# Fitting a Helical Minibinder to 7,8-Dihydroneopterin Aldolase

A surface that mixes nonpolar and charged groups poses a chemical problem: a binder must cover the former without depriving the latter of water or a partner. The site on this 7,8-dihydroneopterin aldolase, from unclassified Betaproteobacteria, spread such a mixture across strands, loops and helices.

Target sequence: MDTIFIRQLRLLAWIGLYRHEKVTPQTIEIDLEIALAGDAVFKTGKVGDTIDYGVVVEHISALLTKERFGLVENLAERIANLILEDFKSPRVKVSVAKLGALREAQRVGVTVERTRE

The 73-residue minibinder faced it with two helices.

Starting sequence: SLKEATLATLKVLIKQQQNKVMAMVDELNQINSEIERGEPKLSEAETEAKEAAKVADGYIYMALQKAYQEVKQ

Here is the predicted structure of the unmutated complex.
């Protein structure tokens, strides 16, 4: 199954269960692998036959502006569903990591894989 | 149109602010690595000031993103 990918997408989000996390923007890193519904774009070269990764980033940025999240698991699930629904992808793999959440680790996060029903 | 020009300007400002915040993240990761090795180069107060500056610039980033979404709607 052919995929487009976005790696090391660094954004800010309202995410966390602690009070300080609720009032300060948190830095996150997102990795995406987005399955294409078919292979038509490889023959046609038309943008309509693929997924525009600039639009993907714009939709995620809008989500992060409008919604607040408790856990990285919640955000990863929400991003996965956004991509399956808005981009008509049959399958997506989403990683979401907090940057600097632990002094000992540069990244702490979750990876989910979801398929469209 | 004025809307399209405003959105394009906000995208530039958002990108600039994003780069600024992420440079601070990388700097703080280096500082934390030095602390973990027992070799801190900054005082506790200096480190806290850098953390506070990152938070402030993060808030500016979020404000720019909110403005972008409001203009786009």
């Amino acid at each position: 199954m052919d995929t487009i990918f976005i790696r090391q997408l660094r954004l800010l989000a309202w995410i966390g269960l602690y009070r300080h996390e609720k009032v300060t923007p948190q830095t996150i890193e997102i990795d995406l692998e987005i399955a294409l519904a078919g292979d038509a774009v490889f023959k046609t070269g038309k943008v309509g036959d693929t997924i525009d990764y600039g639009v993907v980033v714009e939709h995620i940025s809008a989500l992060l502006t409008k919604e607040r999240f408790g856990l990285v698991e919640n955000l990863a699930e929400r991003i996965a569903n956004l991509i399956l629904e808005d981009f008509k992808s049959p399958r997506v793999k989403v990683s979401v990591a907090k940057l600097g959440a632990l002094r000992e680790a540069q990244r702490v996060g979750v990876t989910v894989e979801r398929t469209r029903e | 149109s004025l809307k399209e020009a405003t959105l394009a300007t906000l995208k530039v400002l958002i990108k600039q602010q994003q780069n600024k915040v992420m440079a601070m993240v990388d700097e703080l990761n280096q500082i934390n690595s030095e602390i973990e090795r027992g070799e801190p180069k900054l005082s506790e107060a200096e480190t806290e000031a850098k953390e506070a500056a990152k938070v402030a610039d993060g808030y500016i980033y979020m404000a720019l993103q909110k403005a972008y979404q409001e203009v786009k709607q």

All structures and outcomes described here were computed rather than measured, and real binding may differ. Each variant was compared with the template, meaning the best design up to that point.

## 1. p.Gln65Thr and p.Gln69Gly

The predicted verdict on p.Gln65Thr with p.Gln69Gly was strongly destabilizing for binding. In binder helix 2, Gln65 had grazed the target's Ser61 and Thr65, while Gln69 had rested on its Ala62 and Thr65. The variant could not be placed reliably. Lost packing and poorer helix-forming residues were plausible causes, although neither replacement was isolated.

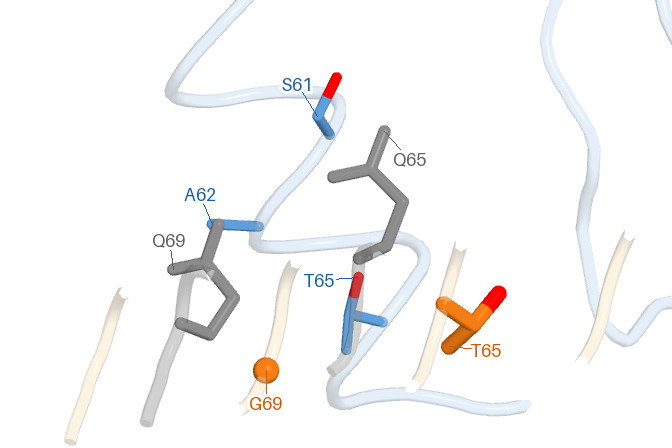
Replacements p.Gln65Thr and p.Gln69Gly laid onto the earlier pose, with old side chains gray, new ones orange, and target Ser61, Ala62 and Thr65 blue. Only one of the repeated predictions is pictured each time, with dashes for its possible hydrogen bonds; some don't hold up in repeat predictions, and the text doesn't count them.

## 2. p.Met62Lys

Replacement p.Met62Lys was a predicted winner for binding and entered the template. In helix 2, methionine had contacted target Leu12, Ala13, Trp14 and Pro25. Lysine lay against target Trp14 and Thr65 in a shifted pose, despite the like charge of target Arg68 nearby. Other binder residues gained packing on target Leu12 and Pro25 but lost it on Thr27, Leu99 and Arg103. The benefit may have come from this overall reseating.

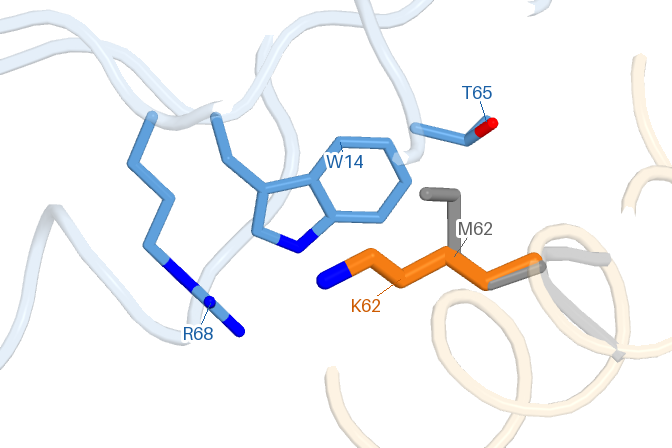
Replacement p.Met62Lys near target Trp14, Thr65 and Arg68, with the old binder laid onto the new pose.

## 3. p.Asp26Trp and p.Gly58Leu

With p.Asp26Trp and p.Gly58Leu, the binder was expected to hold the target far more loosely. Asp26 in helix 1 had formed a salt bridge with target Arg10, and Gly58 in helix 2 had skimmed target Trp14 and Pro25. No dependable complex emerged. Either the missing charge or crowding where glycine had left room could have been responsible.

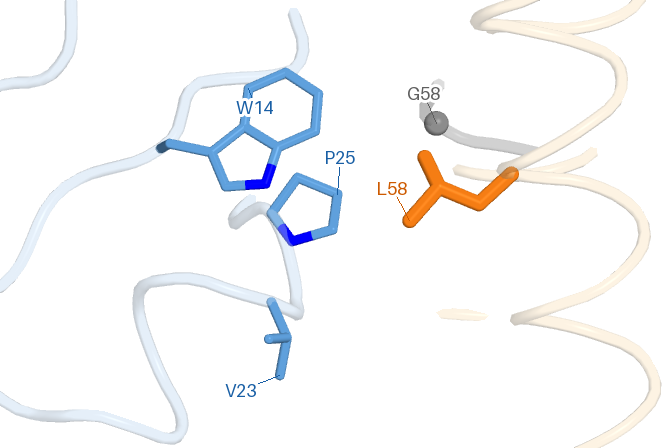
Replacement p.Gly58Leu beside target Trp14, Val23 and Pro25.

## 4. p.Gln18Asn and p.Lys62Trp

Together, p.Gln18Asn and p.Lys62Trp were computed to destabilize binding. Binder position 18, in helix 1, exchanged packing on target Leu12 for a hydrogen bond to the backbone of target Arg10. Tryptophan kept lysine's packing partners, target Trp14 and Thr65, but the pose shifted. Some starting contacts returned, while binder Val21 and Lys54 lost their packing on target Pro25, and binder Lys11 lost a salt bridge. Removing the charge near target Arg68 apparently did not compensate.

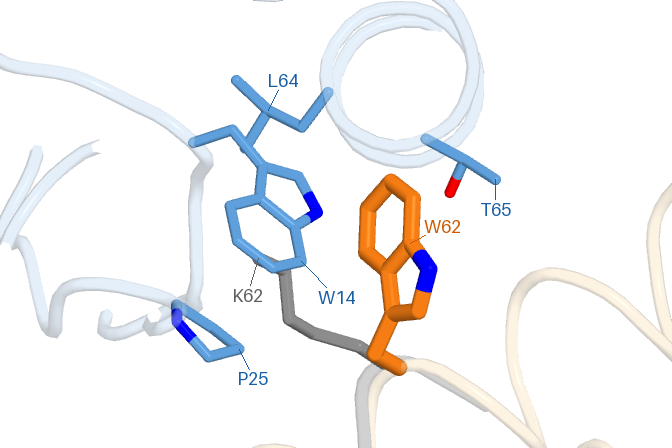
Replacement p.Lys62Trp near target Trp14, Pro25, Leu64 and Thr65, with the old binder laid onto the new pose.

## 5. p.Lys11Arg

Replacement p.Lys11Arg could be called neutral for predicted binding and was not retained. From helix 1, either side chain formed a salt bridge with target Glu58, suggesting that the shape of the positive group mattered little.

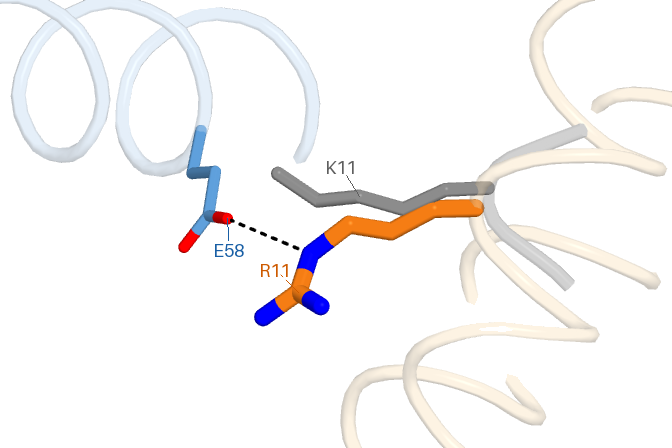
Replacement p.Lys11Arg beside target Glu58.

## 6. p.Val25Tyr, p.Glu51Thr and p.Lys62Ser

The variant carrying p.Val25Tyr, p.Glu51Thr and p.Lys62Ser was predicted to bind much more loosely. Binder Val25 had met target Gln26, binder Glu51 had brushed target Thr24, and binder Lys62 had covered target Trp14 and Thr65. The new orientation was uncertain. Excess bulk at position 25 or lost reach at 62 might have contributed, but the effects were inseparable.

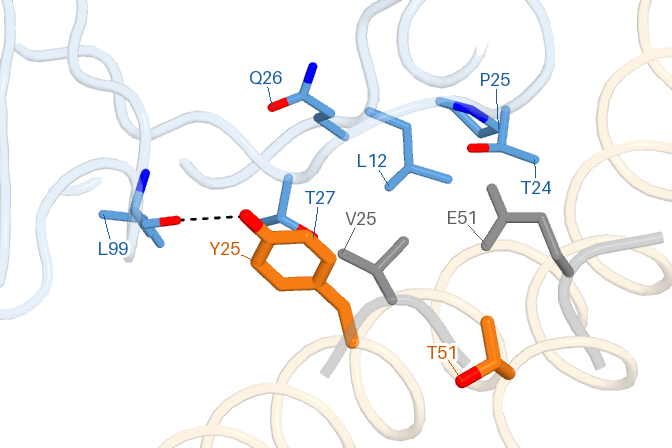
Replacements p.Val25Tyr and p.Glu51Thr with target Thr24, Pro25, Gln26 and their neighbours.

## 7. p.Val25Arg and p.Lys54Tyr

For p.Val25Arg with p.Lys54Tyr, the computed verdict was severely destabilizing for binding. Arginine traded valine's contact with target Gln26 for a hydrogen bond to the backbone of target Leu99. Tyrosine, in helix 2, preserved lysine's packing and backbone hydrogen bond at target Pro25 and also reached Thr24. Losses elsewhere probably outweighed these gains: binder Val21 and Val55 lost packing, and binder Asp26 lost its salt bridge.

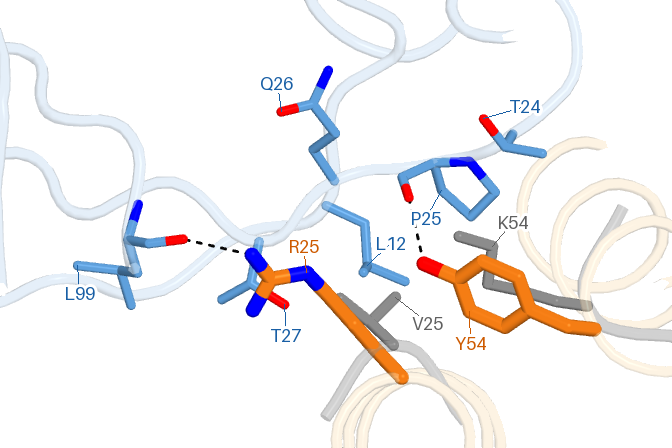
Replacements p.Val25Arg and p.Lys54Tyr near target Thr24, Pro25, Gln26 and Leu99.

## 8. p.Val25Leu

Replacement p.Val25Leu was a loser for predicted binding by a wide margin. Valine had sat against target Gln26 from helix 1, whereas the leucine variant had no trustworthy placement. Leucine is also nonpolar but extends farther and branches differently, so the result suggested a tight limit on size or shape.

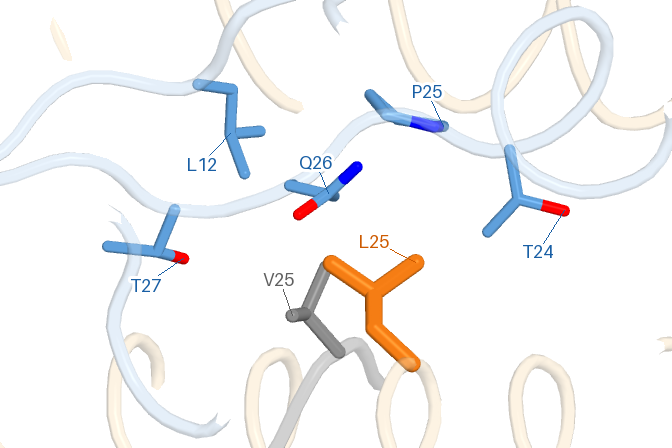
Replacement p.Val25Leu near target Leu12, Pro25, Gln26 and Thr27.

## 9. p.Met22Asp

With p.Met22Asp, modelled binding became far looser. Methionine in helix 1 had stretched across target strand residues Arg10, Leu11 and Leu12, and without it the binding mode was unresolved. Although aspartate can pair with arginine, its short, charged side chain probably could not replace that broad nonpolar contact.

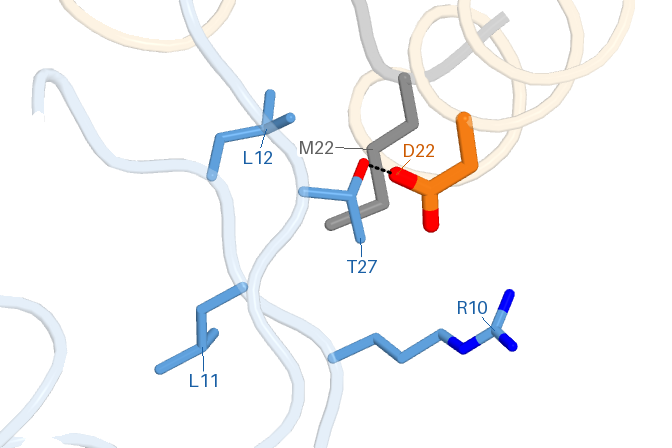
Replacement p.Met22Asp beside target Arg10, Leu11, Leu12 and Thr27.

## 10. p.Gln18Met

Replacement p.Gln18Met was predicted to be strongly destabilizing for binding. Glutamine had lain against target Leu12, and the variant yielded no credible arrangement. Methionine has a similar length but lacks the amide, which had hydrogen-bonded to the target backbone in the starting design. Polarity may therefore have mattered, although the template's packing contact alone did not explain the loss.

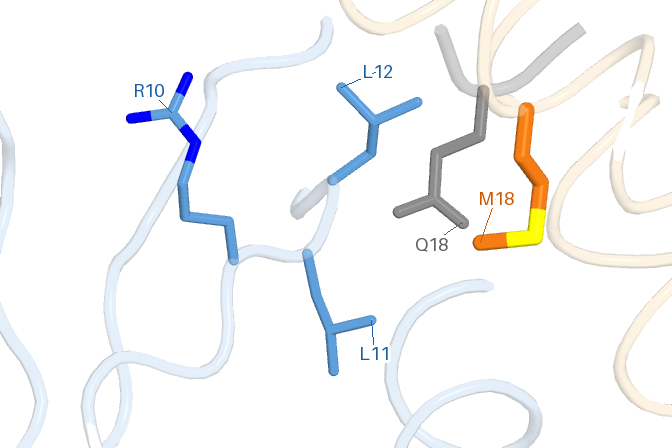
Replacement p.Gln18Met laid onto the earlier pose, beside target Arg10, Leu11 and Leu12.

## 11. p.Met22Phe

Replacement p.Met22Phe lost heavily to the template in predicted binding. Methionine's fit against target Arg10, Leu11 and Leu12 gave way to an uncertain complex. Since both aspartate and phenylalanine had fared badly, the position seemed to need flexibility as well as nonpolar character.

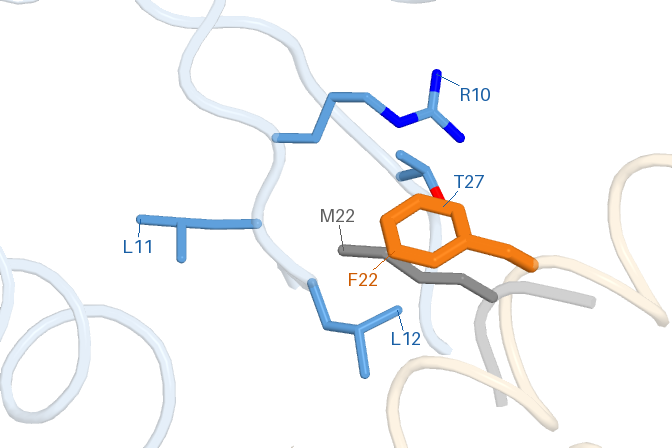
Replacement p.Met22Phe laid onto the earlier pose, beside target Arg10, Leu11, Leu12 and Thr27.

## 12. p.Glu51Met and p.Gln65Trp

With p.Glu51Met and p.Gln65Trp, the binder was expected to bind more tightly, and both replacements entered the template. Position 51 still only brushed target Thr24. Farther along helix 2, glutamine had contacted just target Thr65, whereas tryptophan spanned target Glu58, Ser61, Ala62 and Thr65. Covering this helix face with a broad ring plausibly outweighed the loss of the binder's Lys11 salt bridge and Gln18 packing.

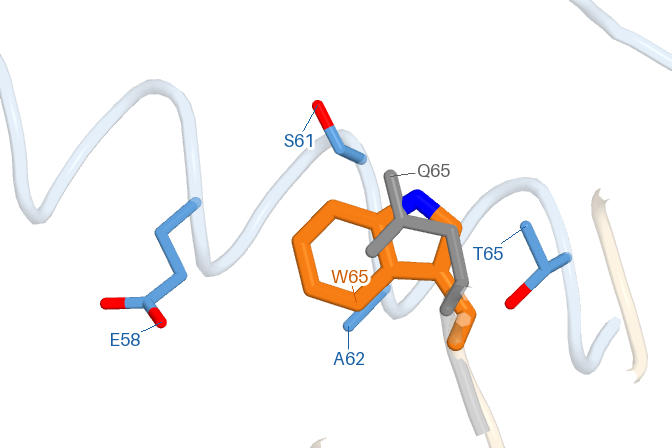
Replacement p.Gln65Trp beside target Glu58, Ser61, Ala62 and Thr65.

## 13. p.Tyr68Ile

The modelled effect of p.Tyr68Ile was a large destabilization of binding. Tyrosine in helix 2 had both leaned on target Glu58 and hydrogen-bonded to it. The isoleucine variant could not be positioned with confidence, perhaps because it offered neither the ring's reach nor its hydroxyl group.

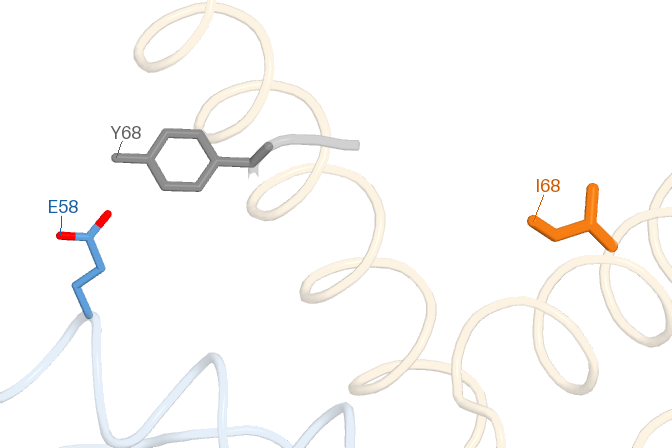
Replacement p.Tyr68Ile laid onto the earlier pose, beside target Glu58.

## 14. p.Ser43Thr

Replacement p.Ser43Thr amounted to a draw in predicted binding, leaving the template unchanged. Neither residue made lasting contact with the target from this binder loop, so the added methyl group presumably had little to affect.

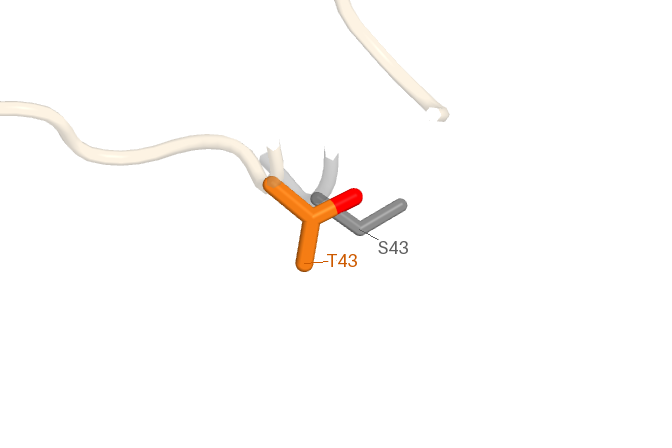
Replacement p.Ser43Thr, with no target residue close enough to be drawn.

## 15. p.Met51Glu

The p.Met51Glu variant was expected to bind much like the template, which kept methionine. Both side chains merely grazed target Thr24. This reversal separated the replacements of variant 12, indicating that binder Trp65 had supplied that gain.

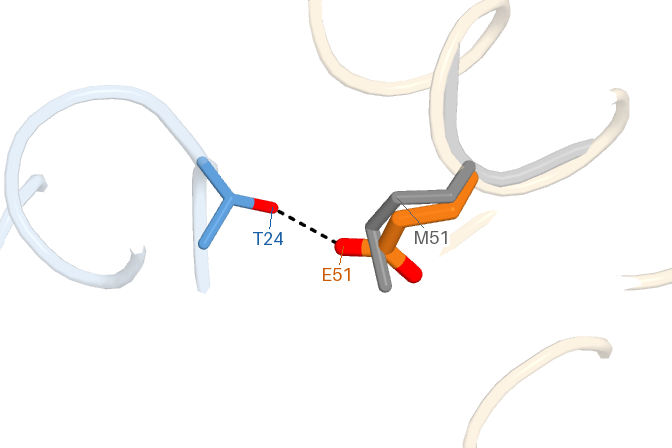
Replacement p.Met51Glu beside target Thr24.

## 16. p.Gln69Met and p.Lys72Met

The predicted verdict on p.Gln69Met with p.Lys72Met was neutral for binding, and neither was retained. Near the end of helix 2, Met69 settled onto target Ala62, which glutamine had scarcely reached. Met72 gave up lysine's salt bridge to target Glu58 and found no steady partner. A gain and a loss may have cancelled, or both may have been small.

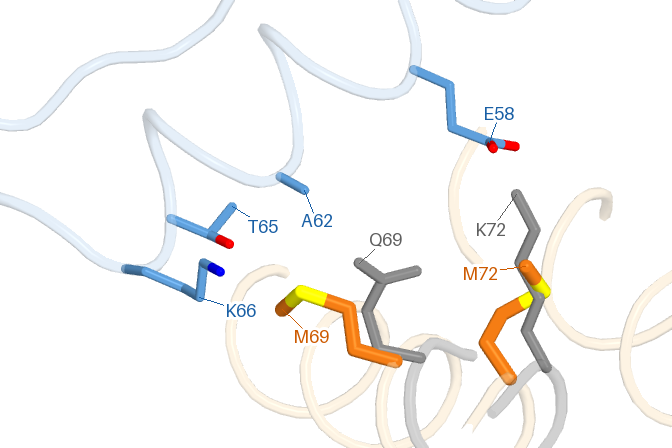
Replacements p.Gln69Met and p.Lys72Met near target Glu58, Ala62, Thr65 and Lys66.

## 17. p.Ser43Thr, p.Met51Phe and p.Gln69Leu

The combination of p.Ser43Thr, p.Met51Phe and p.Gln69Leu was a predicted winner for binding and became the template. Binder Thr43 stayed clear of the target. Phenylalanine turned a glancing contact into packing on target His20, Val23 and Thr24, while leucine closed against target Ala62. Elsewhere, binder Lys54 moved its packing from target Pro25 to Thr24, binder Val21 left target Pro25, and binder Asp26 lost its salt bridge. Added nonpolar contact toward both ends of helix 2 probably helped, though no single replacement could be credited.

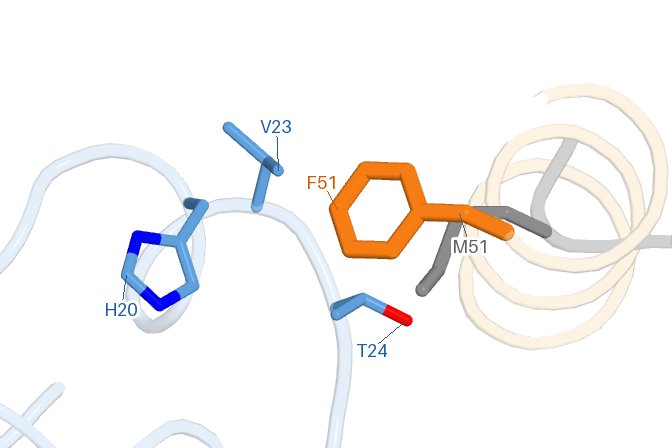
Replacement p.Met51Phe beside target His20, Val23 and Thr24.

## 18. p.Gly58Pro and p.Lys62Arg

With p.Gly58Pro and p.Lys62Arg, computed binding was far looser. Binder Gly58 had lain near target Trp14 and Pro25, and binder Lys62 against target Trp14 and Thr65. No convincing complex was obtained. Proline may have distorted helix 2, or arginine's bulkier charged group may have fitted poorly near target Arg68.

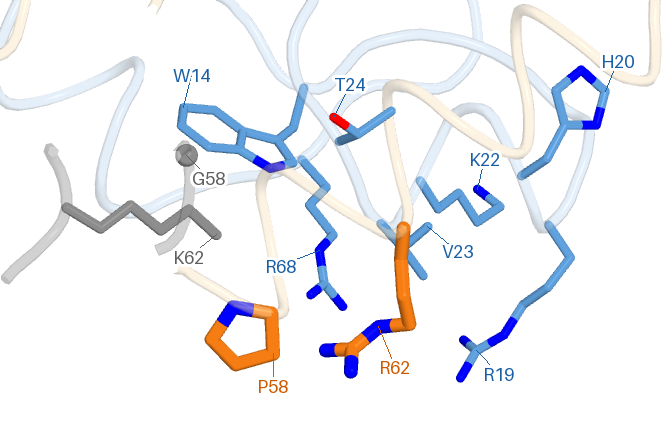
Replacements p.Gly58Pro and p.Lys62Arg laid onto the earlier pose, near target Trp14, Val23, Thr24 and Arg68.

## 19. p.Asn29Ala and p.Tyr59Gln

Together, p.Asn29Ala and p.Tyr59Gln were predicted to be neutral for binding and were not retained. Alanine in helix 1 lost asparagine's faint contacts with target Gln26 and Leu99. Glutamine in helix 2 skimmed target Val23, as tyrosine had, and also target Trp14. Both positions appeared peripheral.

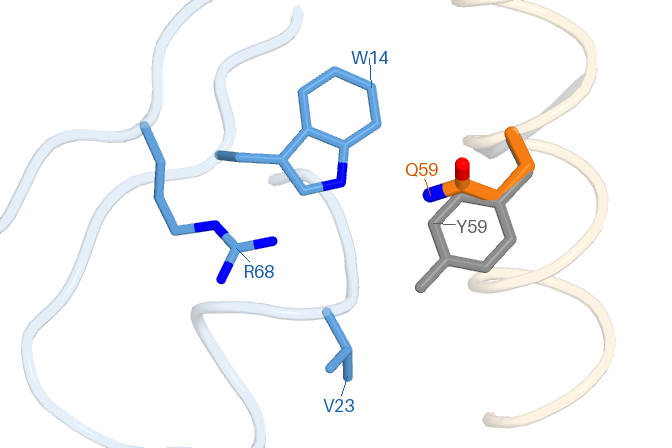
Replacement p.Tyr59Gln near target Trp14, Val23 and Arg68.

## What the target wanted from a binder

Variant 17 was the best overall, with predicted binding far better than that of the starting design. It carried p.Ser43Thr, p.Glu51Phe, p.Met62Lys, p.Gln65Trp and p.Gln69Leu.

Final sequence: SLKEATLATLKVLIKQQQNKVMAMVDELNQINSEIERGEPKLTEAETEAKFAAKVADGYIYKALWKAYLEVKQ

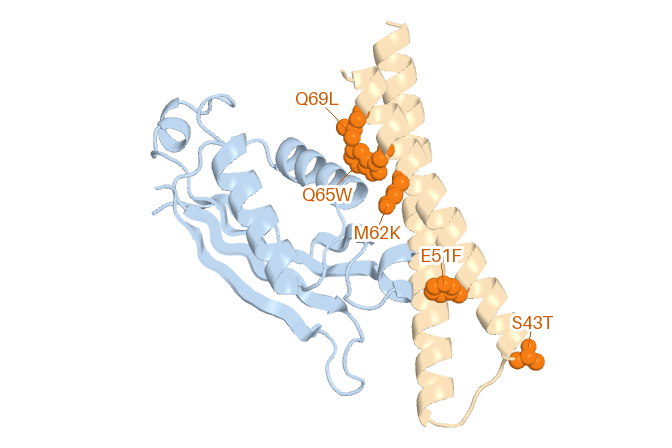
The final complex, with the target pale blue, the binder pale orange, and side chains that differ from the start as orange spheres.

On binder helix 1, the predictions favored polar Gln18 and small, nonpolar Val21 against target Leu12, flexible Met22 along target Arg10 to Leu12, and compact Val25 against target Gln26. Binder Glu36 and Arg37 also met target Arg103 but were never varied.

On binder helix 2, they favored broad rings: Phe51 over target His20, Val23 and Thr24, Trp65 across the target helix, and Tyr68 hydrogen-bonded to target Glu58. Leu69 added nonpolar contact with target Ala62, and the untested Tyr61 lay on target Leu12, Trp14 and Thr65. Binder lysines supplied packing on target Trp14 from position 62, a hydrogen bond to the backbone of target Pro25 from 54, and a possibly dispensable salt bridge to target Glu58 from 72.

The predictions argued most directly against enlarging binder Val25, placing aspartate or a rigid ring at 22, or exchanging Gln18 or Tyr68 for the nonpolar residues tried. Evidence against replacing binder Gly58 or Lys62 came only from combined replacements. Overall, they favored preserving the close fit along the target strands while extending helix 2 side chains onto lightly covered surface.